Researcher: The target is a protein-tyrosine-phosphatase from Paraburkholderia: MIKEILVVCEGNLCRSPMAAAFLASVHREATVISAGLNALVGRPSPDFARDVMRERGLPIDEHRAQQITAALCKQAELILVMDNLQRRELEQRYPFAKGKVYRVGEHSQFDVDDPYRQAITVFEHCAQTIETGINEWATRLSLMADRPVIGSVHSKDQSLP
The starting design is a 63-residue minibinder: QLLSPEVIEDIVRRFRGYRGRSAQFIRQAAQEALAANPGLDEDDRYEMYYEVKRAVYRVAEER

A model of the two together, with the target as the first chain:
Amino acid sequence: MIKEILVVCEGNLCRSPMAAAFLASVHREATVISAGLNALVGRPSPDFARDVMRERGLPIDEHRAQQITAALCKQAELILVMDNLQRRELEQRYPFAKGKVYRVGEHSQFDVDDPYRQAITVFEHCAQTIETGINEWATRLSLMADRPVIGSVHSKDQSLP
Amino acid sequence: QLLSPEVIEDIVRRFRGYRGRSAQFIRQAAQEALAANPGLDEDDRYEMYYEVKRAVYRVAEER
Repeated sequence: MIKEILVVCEGNLCRSPMAAAFLASVHREATVISAGLNALVGRPSPDFARDVMRERGLPIDEHRAQQITAALCKQAELILVMDNLQRRELEQRYPFAKGKVYRVGEHSQFDVDDPYRQAITVFEHCAQTIETGINEWATRLSLMADRPVIGSVHSKDQSLP
Repeated sequence: QLLSPEVIEDIVRRFRGYRGRSAQFIRQAAQEALAANPGLDEDDRYEMYYEVKRAVYRVAEER
């Protein structure tokens, strides 16, 4: 159902490239891209981000930061941000995107803090936090596309919590 | 954090009295901060701009 997903953070160096890699790995039918609200355009992800993702078998070594645009926001069917301040900024810049902007941590109500220029343990925690939120999104997106049947016709295709 | 709490408090106070767009205020406040801190590298300028932006958007959430 949802096939075009944009993941956004501030610089497009750490959080959104990691989140995009996680999401692409578990929701393989979608095109997943990432961008930054104020991107350091053309830069690769820093070594610690690349290290933690390489250890997870989801390398981001080829990623280069790109600036968010109206076109990227229009093409996306779902936009994931790291926190509510980024959602506010994105919706103020692109009012047409209201209604399709959510946090990575929306389902469990958490923000993803910026690990930029901090210790590798902060990057590892950040990657774990992102993975948790992305797995919750993947479950919801899978239920929209492929509803499991568990013993009865109904109990349900109900909304997840 | 590159900006002192006193500078952040000043930015917040000025934004509360500001009636234009948040993006315009952020650009002006960031330019002033950069002018007061010449010689910052690209990473420090990025972080300073981010600090200004988040201070402003926390206040804008109150509106």
Where do they meet?

Modeller: The binder's third helix lies across target loops carrying Glu10, Gly11, Asn38, Leu40, Arg43, Asp83, Asp114, Tyr116 and Arg117. It also reaches the target's Arg15 and a helical stretch from Leu85 to Arg93. Every structure and binding outcome here is computed, not measured. Each step mutates the parent sequence, meaning the best design so far.

Researcher: Following Tyr49 to Met, in the third helix, how does the binder compare with the parent sequence?

Modeller: It is predicted to bind comparably. Tyr49 rests against the target's Asn38, while methionine only grazes it, so that contact seems to contribute little. The parent sequence stays.

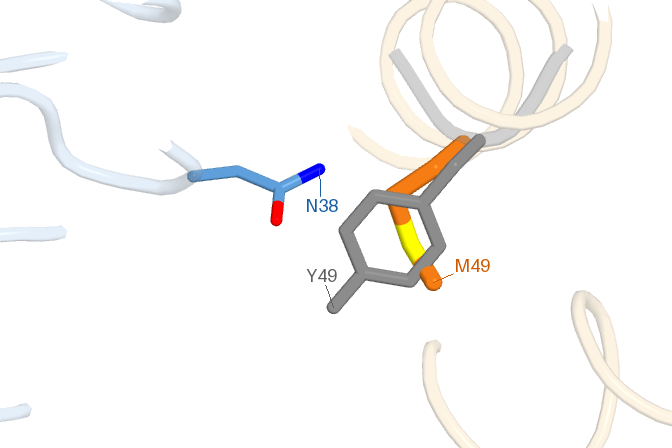
Tyr49 to Met beside target Asn38, with the old side chain gray, the new one orange and target residues blue. Here and below, any dashes link polar atoms that lie close in one sampled model; only those that persist from model to model count as bonds in the text.

Researcher: Is a variant with Ser22 to Gly, Glu42 to Asn and Ala60 to Gly predicted to bind more strongly?

Modeller: No, it appears to bind far more weakly, with no reliable placement. Glu42 normally packs against target Leu40 and forms a salt bridge with Arg43, which neutral asparagine cannot do. The other two residues only brush the target, but glycines can destabilize their helices. The effects cannot be separated, and none is kept.

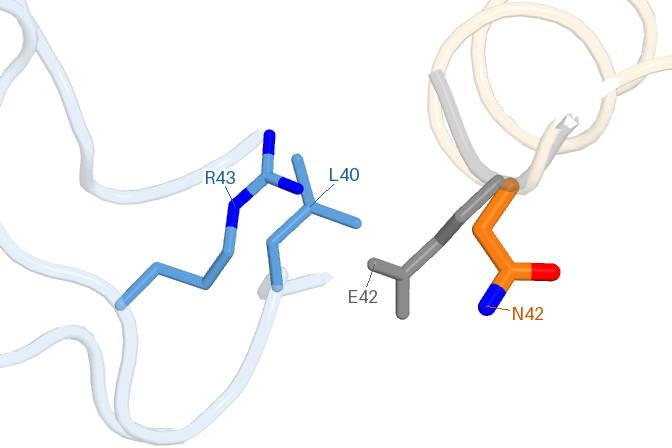
Glu42 to Asn, overlaid on the parent's pose, near target Leu40 and Arg43.

Researcher: With Tyr46 to Thr, would the binder lose its grip?

Modeller: Yes, its predicted grip loosens greatly, and its position becomes uncertain. Tyr46 nestles among the target's Glu10, Gly11, Leu40 and Tyr116 and hydrogen-bonds to the Gly11 backbone. Threonine is probably too short to do either job. Tyrosine stays.

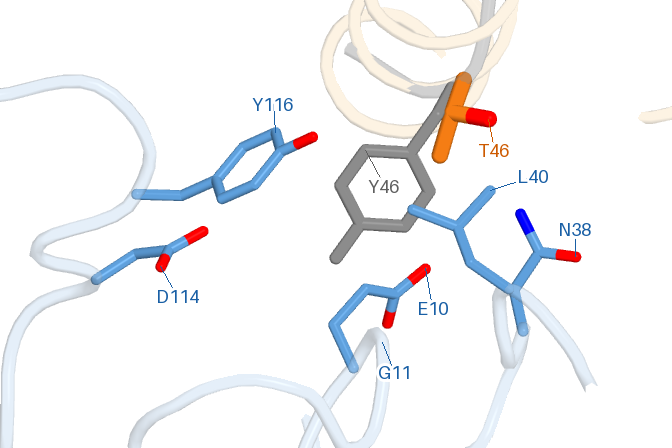
Tyr46 to Thr, overlaid on the parent's pose, among target Glu10, Gly11, Asn38, Leu40, Asp114 and Tyr116.

Researcher: How does the binder compare after Ser22 to Glu, in the second helix?

Modeller: It is predicted to bind far better. Serine hardly reaches the target's Gln92. The longer, negatively charged glutamate hydrogen-bonds to it and forms a salt bridge with target Arg88, which binder Ala60 now packs against too. This plausibly gives the second helix its own anchor. The variant becomes the parent sequence.

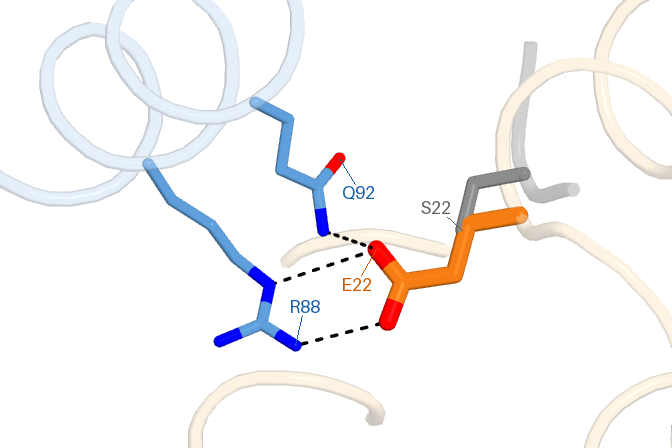
Ser22 to Glu with target Arg88 and Gln92.

Researcher: Does combining Tyr46 to Phe, Tyr50 to Ala and Tyr57 to Leu strengthen binding?

Modeller: No, modelled binding is much weaker, with no dependable pose. Phenylalanine lacks the hydroxyl for bonding to target Gly11. Alanine gives up the ring that lies against target Glu10 and Asp114, along with a hydrogen bond to Arg15. Leucine replaces the ring covering target Leu85, Arg88 and Glu89. Any of these could contribute, and all are dropped.

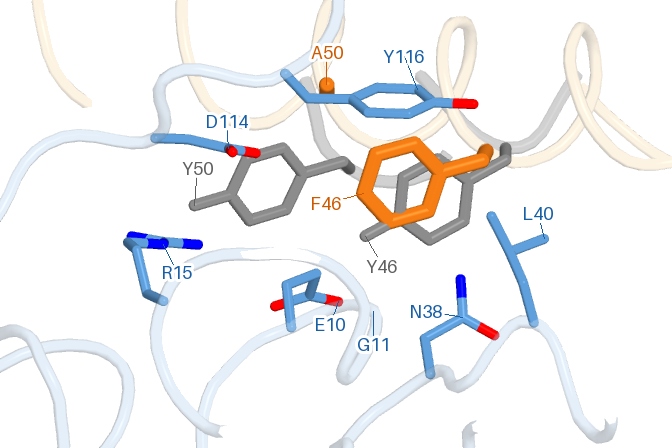
Tyr46 to Phe and Tyr50 to Ala among target Glu10, Gly11, Arg15, Asn38, Leu40, Asp114 and Tyr116.

Researcher: Would Arg54 to Leu, in the third helix, loosen the grip?

Modeller: Yes, it is expected to loosen. Arg54 pairs with the target's Asp83 and packs against Leu85, whereas leucine has no charge and only skims Leu85. Binder Tyr50 also loses its contacts with target Arg15 and Asp114, and Ala60 leaves Arg88. Arginine seems to help seat the helix, and it stays.

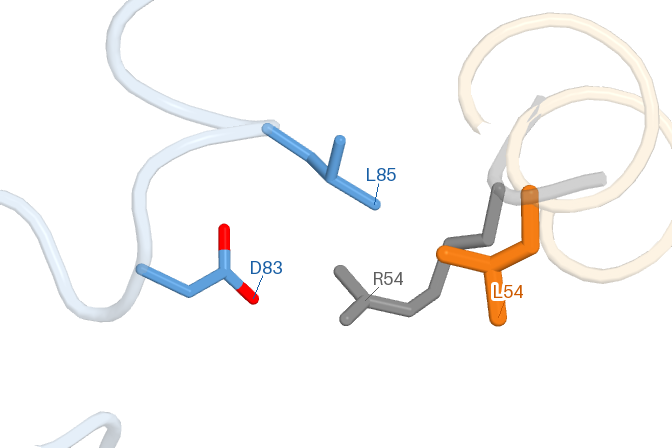
Arg54 to Leu with target Asp83 and Leu85.

Researcher: How does Tyr57 to Leu compare on its own?

Modeller: It is predicted to bind worse than the parent sequence. Of the target's Leu85, Arg88 and Glu89, the smaller leucine reaches only Glu89. Binder Asp43 gains packing against target Arg117, apparently too little to compensate. The mutation is not adopted here.

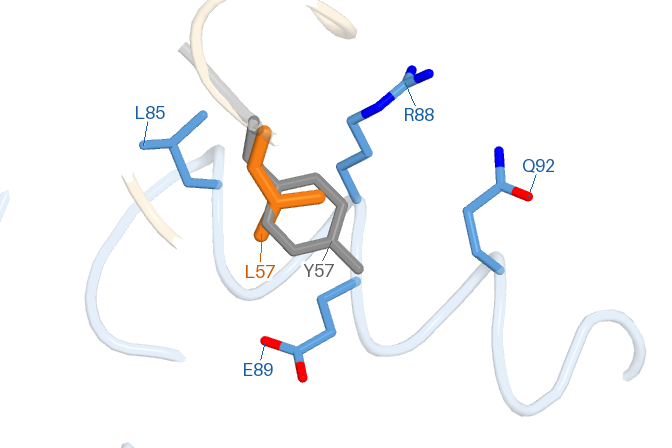
Tyr57 to Leu near target Leu85, Arg88, Glu89 and Gln92.

Researcher: Is a variant with Tyr46 to His, Tyr49 to Asn and Lys53 to Gly predicted to bind more strongly?

Modeller: No, it appears far weaker and has no convincing placement. Smaller, polar residues replace the rings beside target Gly11 and Asn38. Glycine removes the lysine that forms salt bridges with target Glu10 and Glu89, and may weaken the helix. No single mutation can be blamed, and the parent sequence stands.

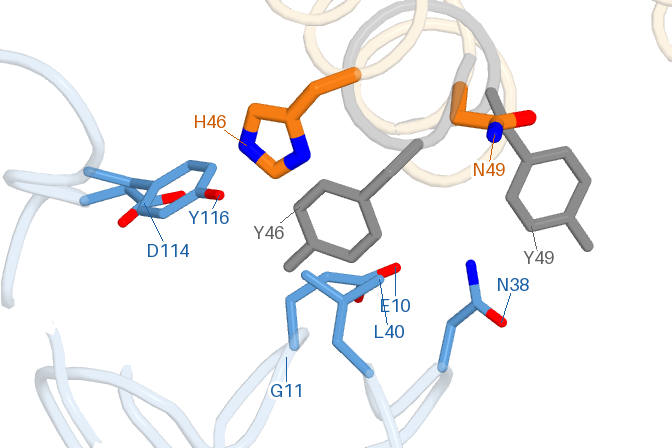
Tyr46 to His and Tyr49 to Asn, overlaid on the parent's pose, among target Glu10, Gly11, Asn38, Leu40, Asp114 and Tyr116.

Researcher: With Glu47 to Arg, in the third helix, would the binder lose its grip?

Modeller: Yes, the computed grip loosens sharply, leaving no trustworthy pose. Glu47 lies against the target's Tyr116 and Arg117 and pairs with the latter's positive charge. Arginine probably turns that attraction into repulsion. Glutamate stays.

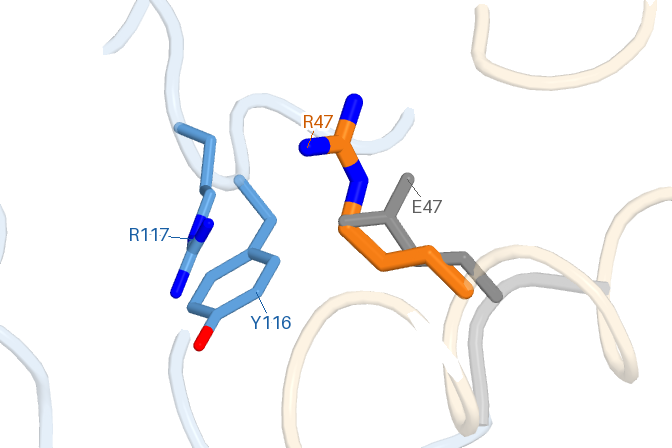
Glu47 to Arg with target Tyr116 and Arg117.

Researcher: How does the binder compare following Glu47 to Phe?

Modeller: It is predicted to bind worse, though the drop is smaller than with arginine. The ring still packs against target Tyr116 and Arg117, but the salt bridge is gone. Binder Tyr46 trades contact with target Glu10 for Asn38, Glu42 comes off target Leu40, and Asp43 loses its hydrogen bond to target Tyr116. Packing seems a poor substitute for negative charge, so glutamate remains.

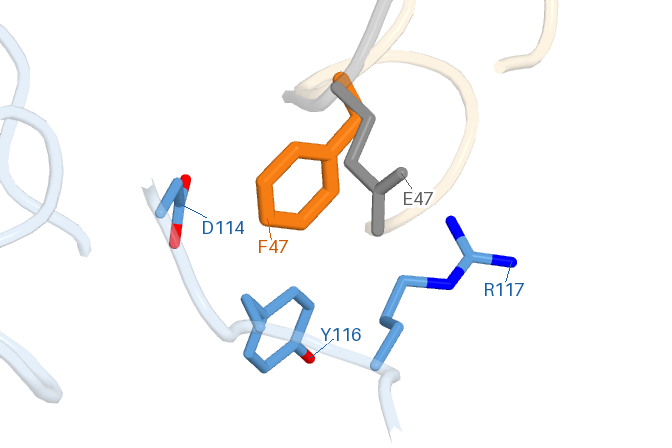
Glu47 to Phe near target Asp114, Tyr116 and Arg117.

Researcher: Does Tyr50 to Phe strengthen binding?

Modeller: No, predicted binding is far weaker, and the binder finds no clear position. Phenylalanine retains the ring but lacks the hydroxyl. That points to the hydrogen bond with target Arg15 as important, in a charged spot that probably suits a polar tip. Tyrosine is kept.

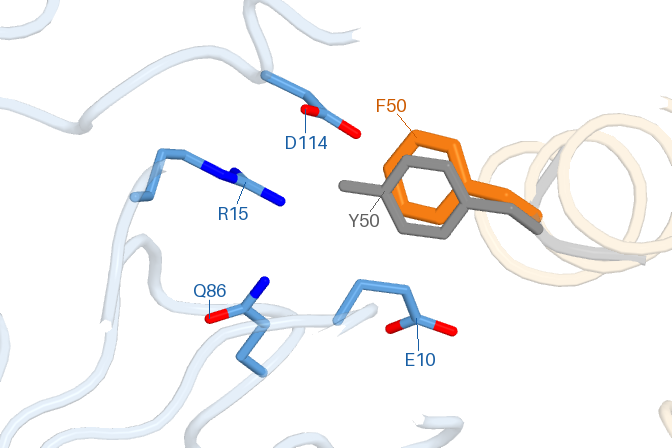
Tyr50 to Phe among target Glu10, Arg15, Gln86 and Asp114.

Researcher: Would Gln24 to Ala, Tyr46 to Phe and Tyr50 to Arg together loosen the grip?

Modeller: Yes, it is expected to loosen greatly. Binder position 24 makes no lasting contact either way. Phe46 keeps its packing but loses the bond to target Gly11. Arg50 gains a salt bridge with target Asp114 but loses the bond to Arg15, whose charge it now shares. Binder Arg54 also parts from target Asp83. The new bridge apparently cannot offset the combined losses, and the variant is set aside.

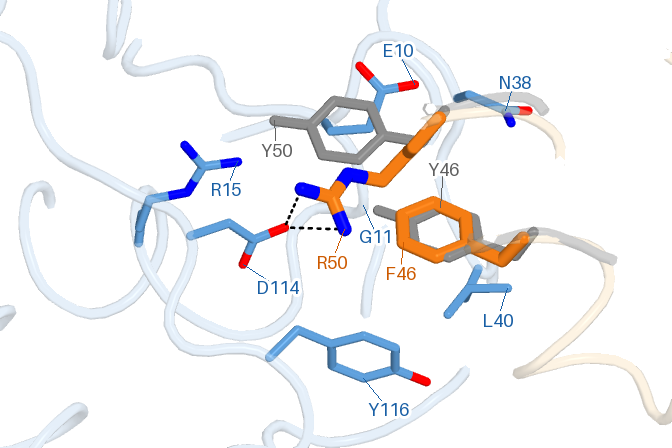
Tyr46 to Phe and Tyr50 to Arg among target Glu10, Gly11, Arg15, Asn38, Leu40, Asp114 and Tyr116.

Researcher: Following Glu42 to Lys, how does the binder compare?

Modeller: It is predicted to bind worse. The salt bridge with target Arg43 disappears, and lysine scarcely meets Leu40. Farther off, binder Glu22 gains packing on target Gln92 while Glu61 loses it on Arg88. A positive charge likely sits poorly near Arg43, and Glu42 stays.

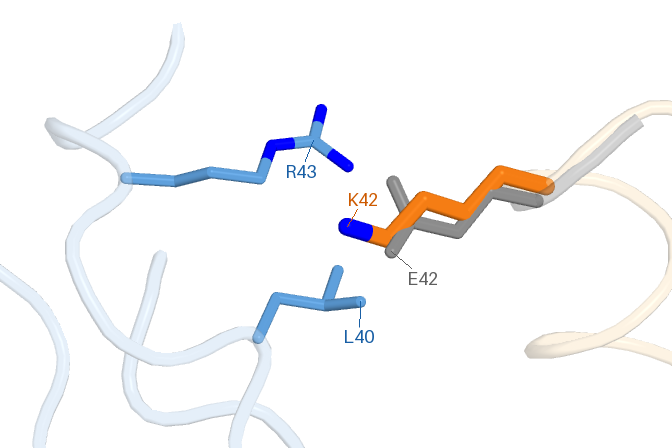
Glu42 to Lys with target Leu40 and Arg43.

Researcher: Is a variant with Asp44 to Leu, Lys53 to Glu and Tyr57 to Met predicted to bind more strongly?

Modeller: No, it appears much weaker, with no settled pose. Leucine cannot keep Asp44's salt bridge to target Arg117, Glu53 would face the like-charged target Glu10 and Glu89, and methionine lacks Tyr57's broad ring. The charge reversal is a plausible cause but is not isolated. None is carried forward.

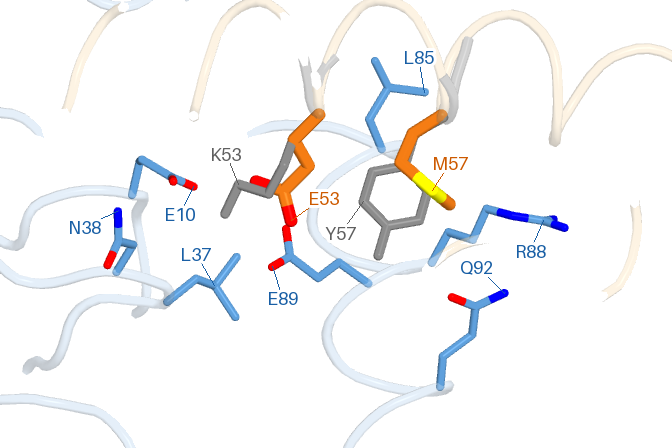
Lys53 to Glu and Tyr57 to Met, overlaid on the parent's pose, near target Glu10, Leu37, Asn38, Leu85, Arg88, Glu89 and Gln92.

Researcher: With Tyr50 to Ile, would the binder lose its grip?

Modeller: Yes, its modelled grip is far looser. Isoleucine still touches target Glu10 but loses both Asp114 and the hydrogen bond to Arg15. As with phenylalanine, a purely hydrophobic side chain seems insufficient here. Tyrosine remains.

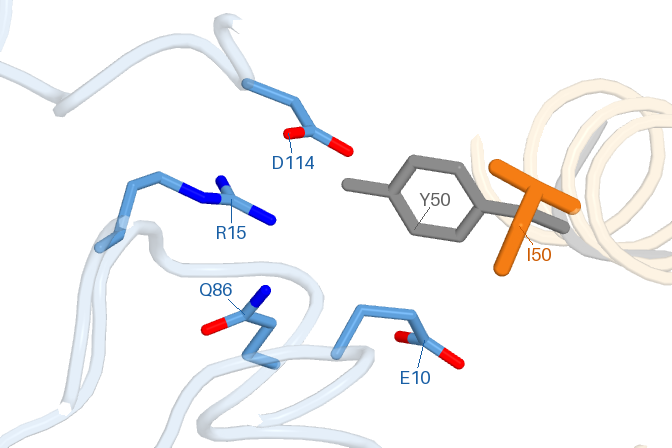
Tyr50 to Ile among target Glu10, Arg15, Gln86 and Asp114.

Researcher: How does the binder compare after Ala23 to Leu, Tyr57 to Leu and Arg63 to Gln?

Modeller: It is predicted to bind better. Ala23, in the second helix, has no stable contact, but leucine reaches the target's Gln92 and Arg93. Binder Glu22 adds packing on target Gln92, and Lys53 on target Glu10. Leu57 touches only target Leu85, and position 63, at the binder's tail, stays clear. Since Leu57 alone is unfavorable, Leu23 is the likeliest source of the gain, though it is never tested separately. All three enter the parent sequence.

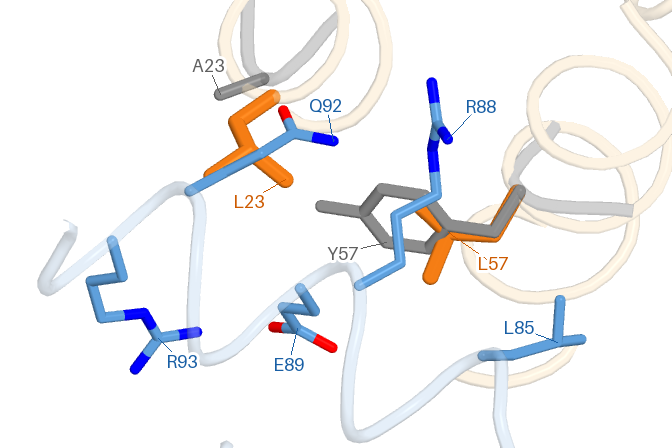
Tyr57 to Leu and Ala23 to Leu near target Leu85, Arg88, Glu89, Gln92 and Arg93.

Researcher: Does combining Ala30 to Tyr, Glu47 to Phe and Tyr49 to Met strengthen binding?

Modeller: No, predicted binding is far weaker, and the binder shifts. Tyr30, in the second helix, finds no lasting contact. Phe47 loses the salt bridge to target Arg117, and Met49 leaves target Asn38 to graze Glu10. Some contacts form elsewhere, but binder Glu22 lets go of target Gln92, and Leu23 of target Arg93. Phe47 is suspect from its earlier result, yet may not explain the whole drop. The parent sequence stands.

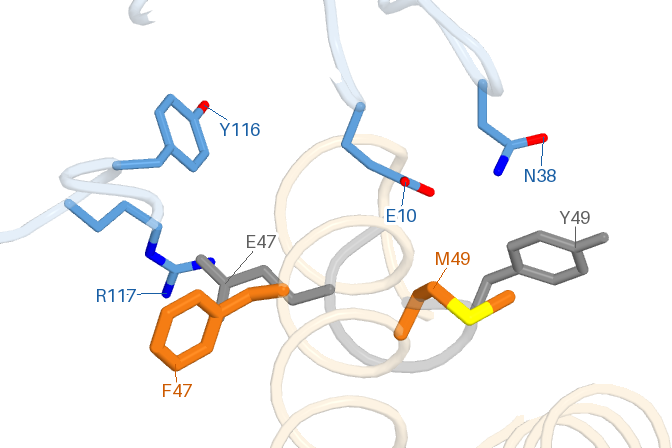
Glu47 to Phe and Tyr49 to Met near target Glu10, Asn38, Tyr116 and Arg117.

Researcher: Which design is best overall?

Modeller: The one carrying Ser22 to Glu, Ala23 to Leu, Tyr57 to Leu and Arg63 to Gln. It is predicted to bind far better than the starting design, through a confidently modelled interface.
Its sequence is: QLLSPEVIEDIVRRFRGYRGRELQFIRQAAQEALAANPGLDEDDRYEMYYEVKRAVLRVAEEQ

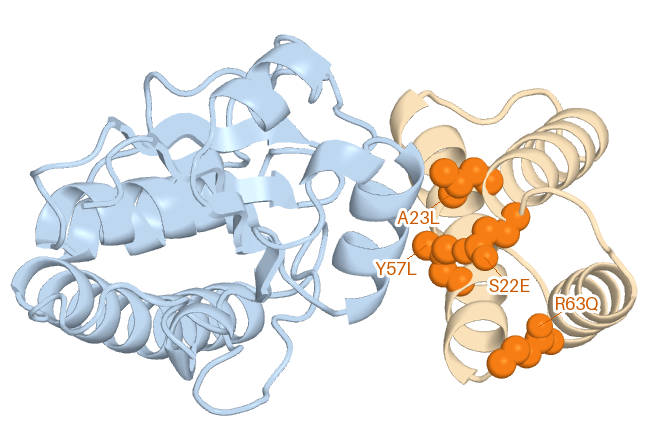
The final complex, with the target pale blue, the binder pale orange and side chains that differ from the start as orange spheres.

Researcher: What does this target want from a binder?

Modeller: The predictions favor tyrosines at binder positions 46 and 50, packing around target Glu10 and hydrogen-bonding to the Gly11 backbone and Arg15, respectively. Even removing the hydroxyl at 50 is costly.

They also favor matched charges: binder Glu42 facing target Arg43, Glu47 facing Arg117, and Arg54 facing Asp83. Binder Asp43, Asp44, Lys53 and Glu61 extend that pattern, though none is tested alone.

On the second helix, they favor glutamate at 22 for target Arg88 and Gln92, and probably a larger hydrophobic residue at 23. Position 49 tolerates methionine, while leucine at 57 helps nothing by itself. The changes to avoid are shrinking or stripping the tyrosines at 46 and 50, trading salt bridges for hydrophobic packing, and placing positive charges opposite the target's Arg43 or Arg117.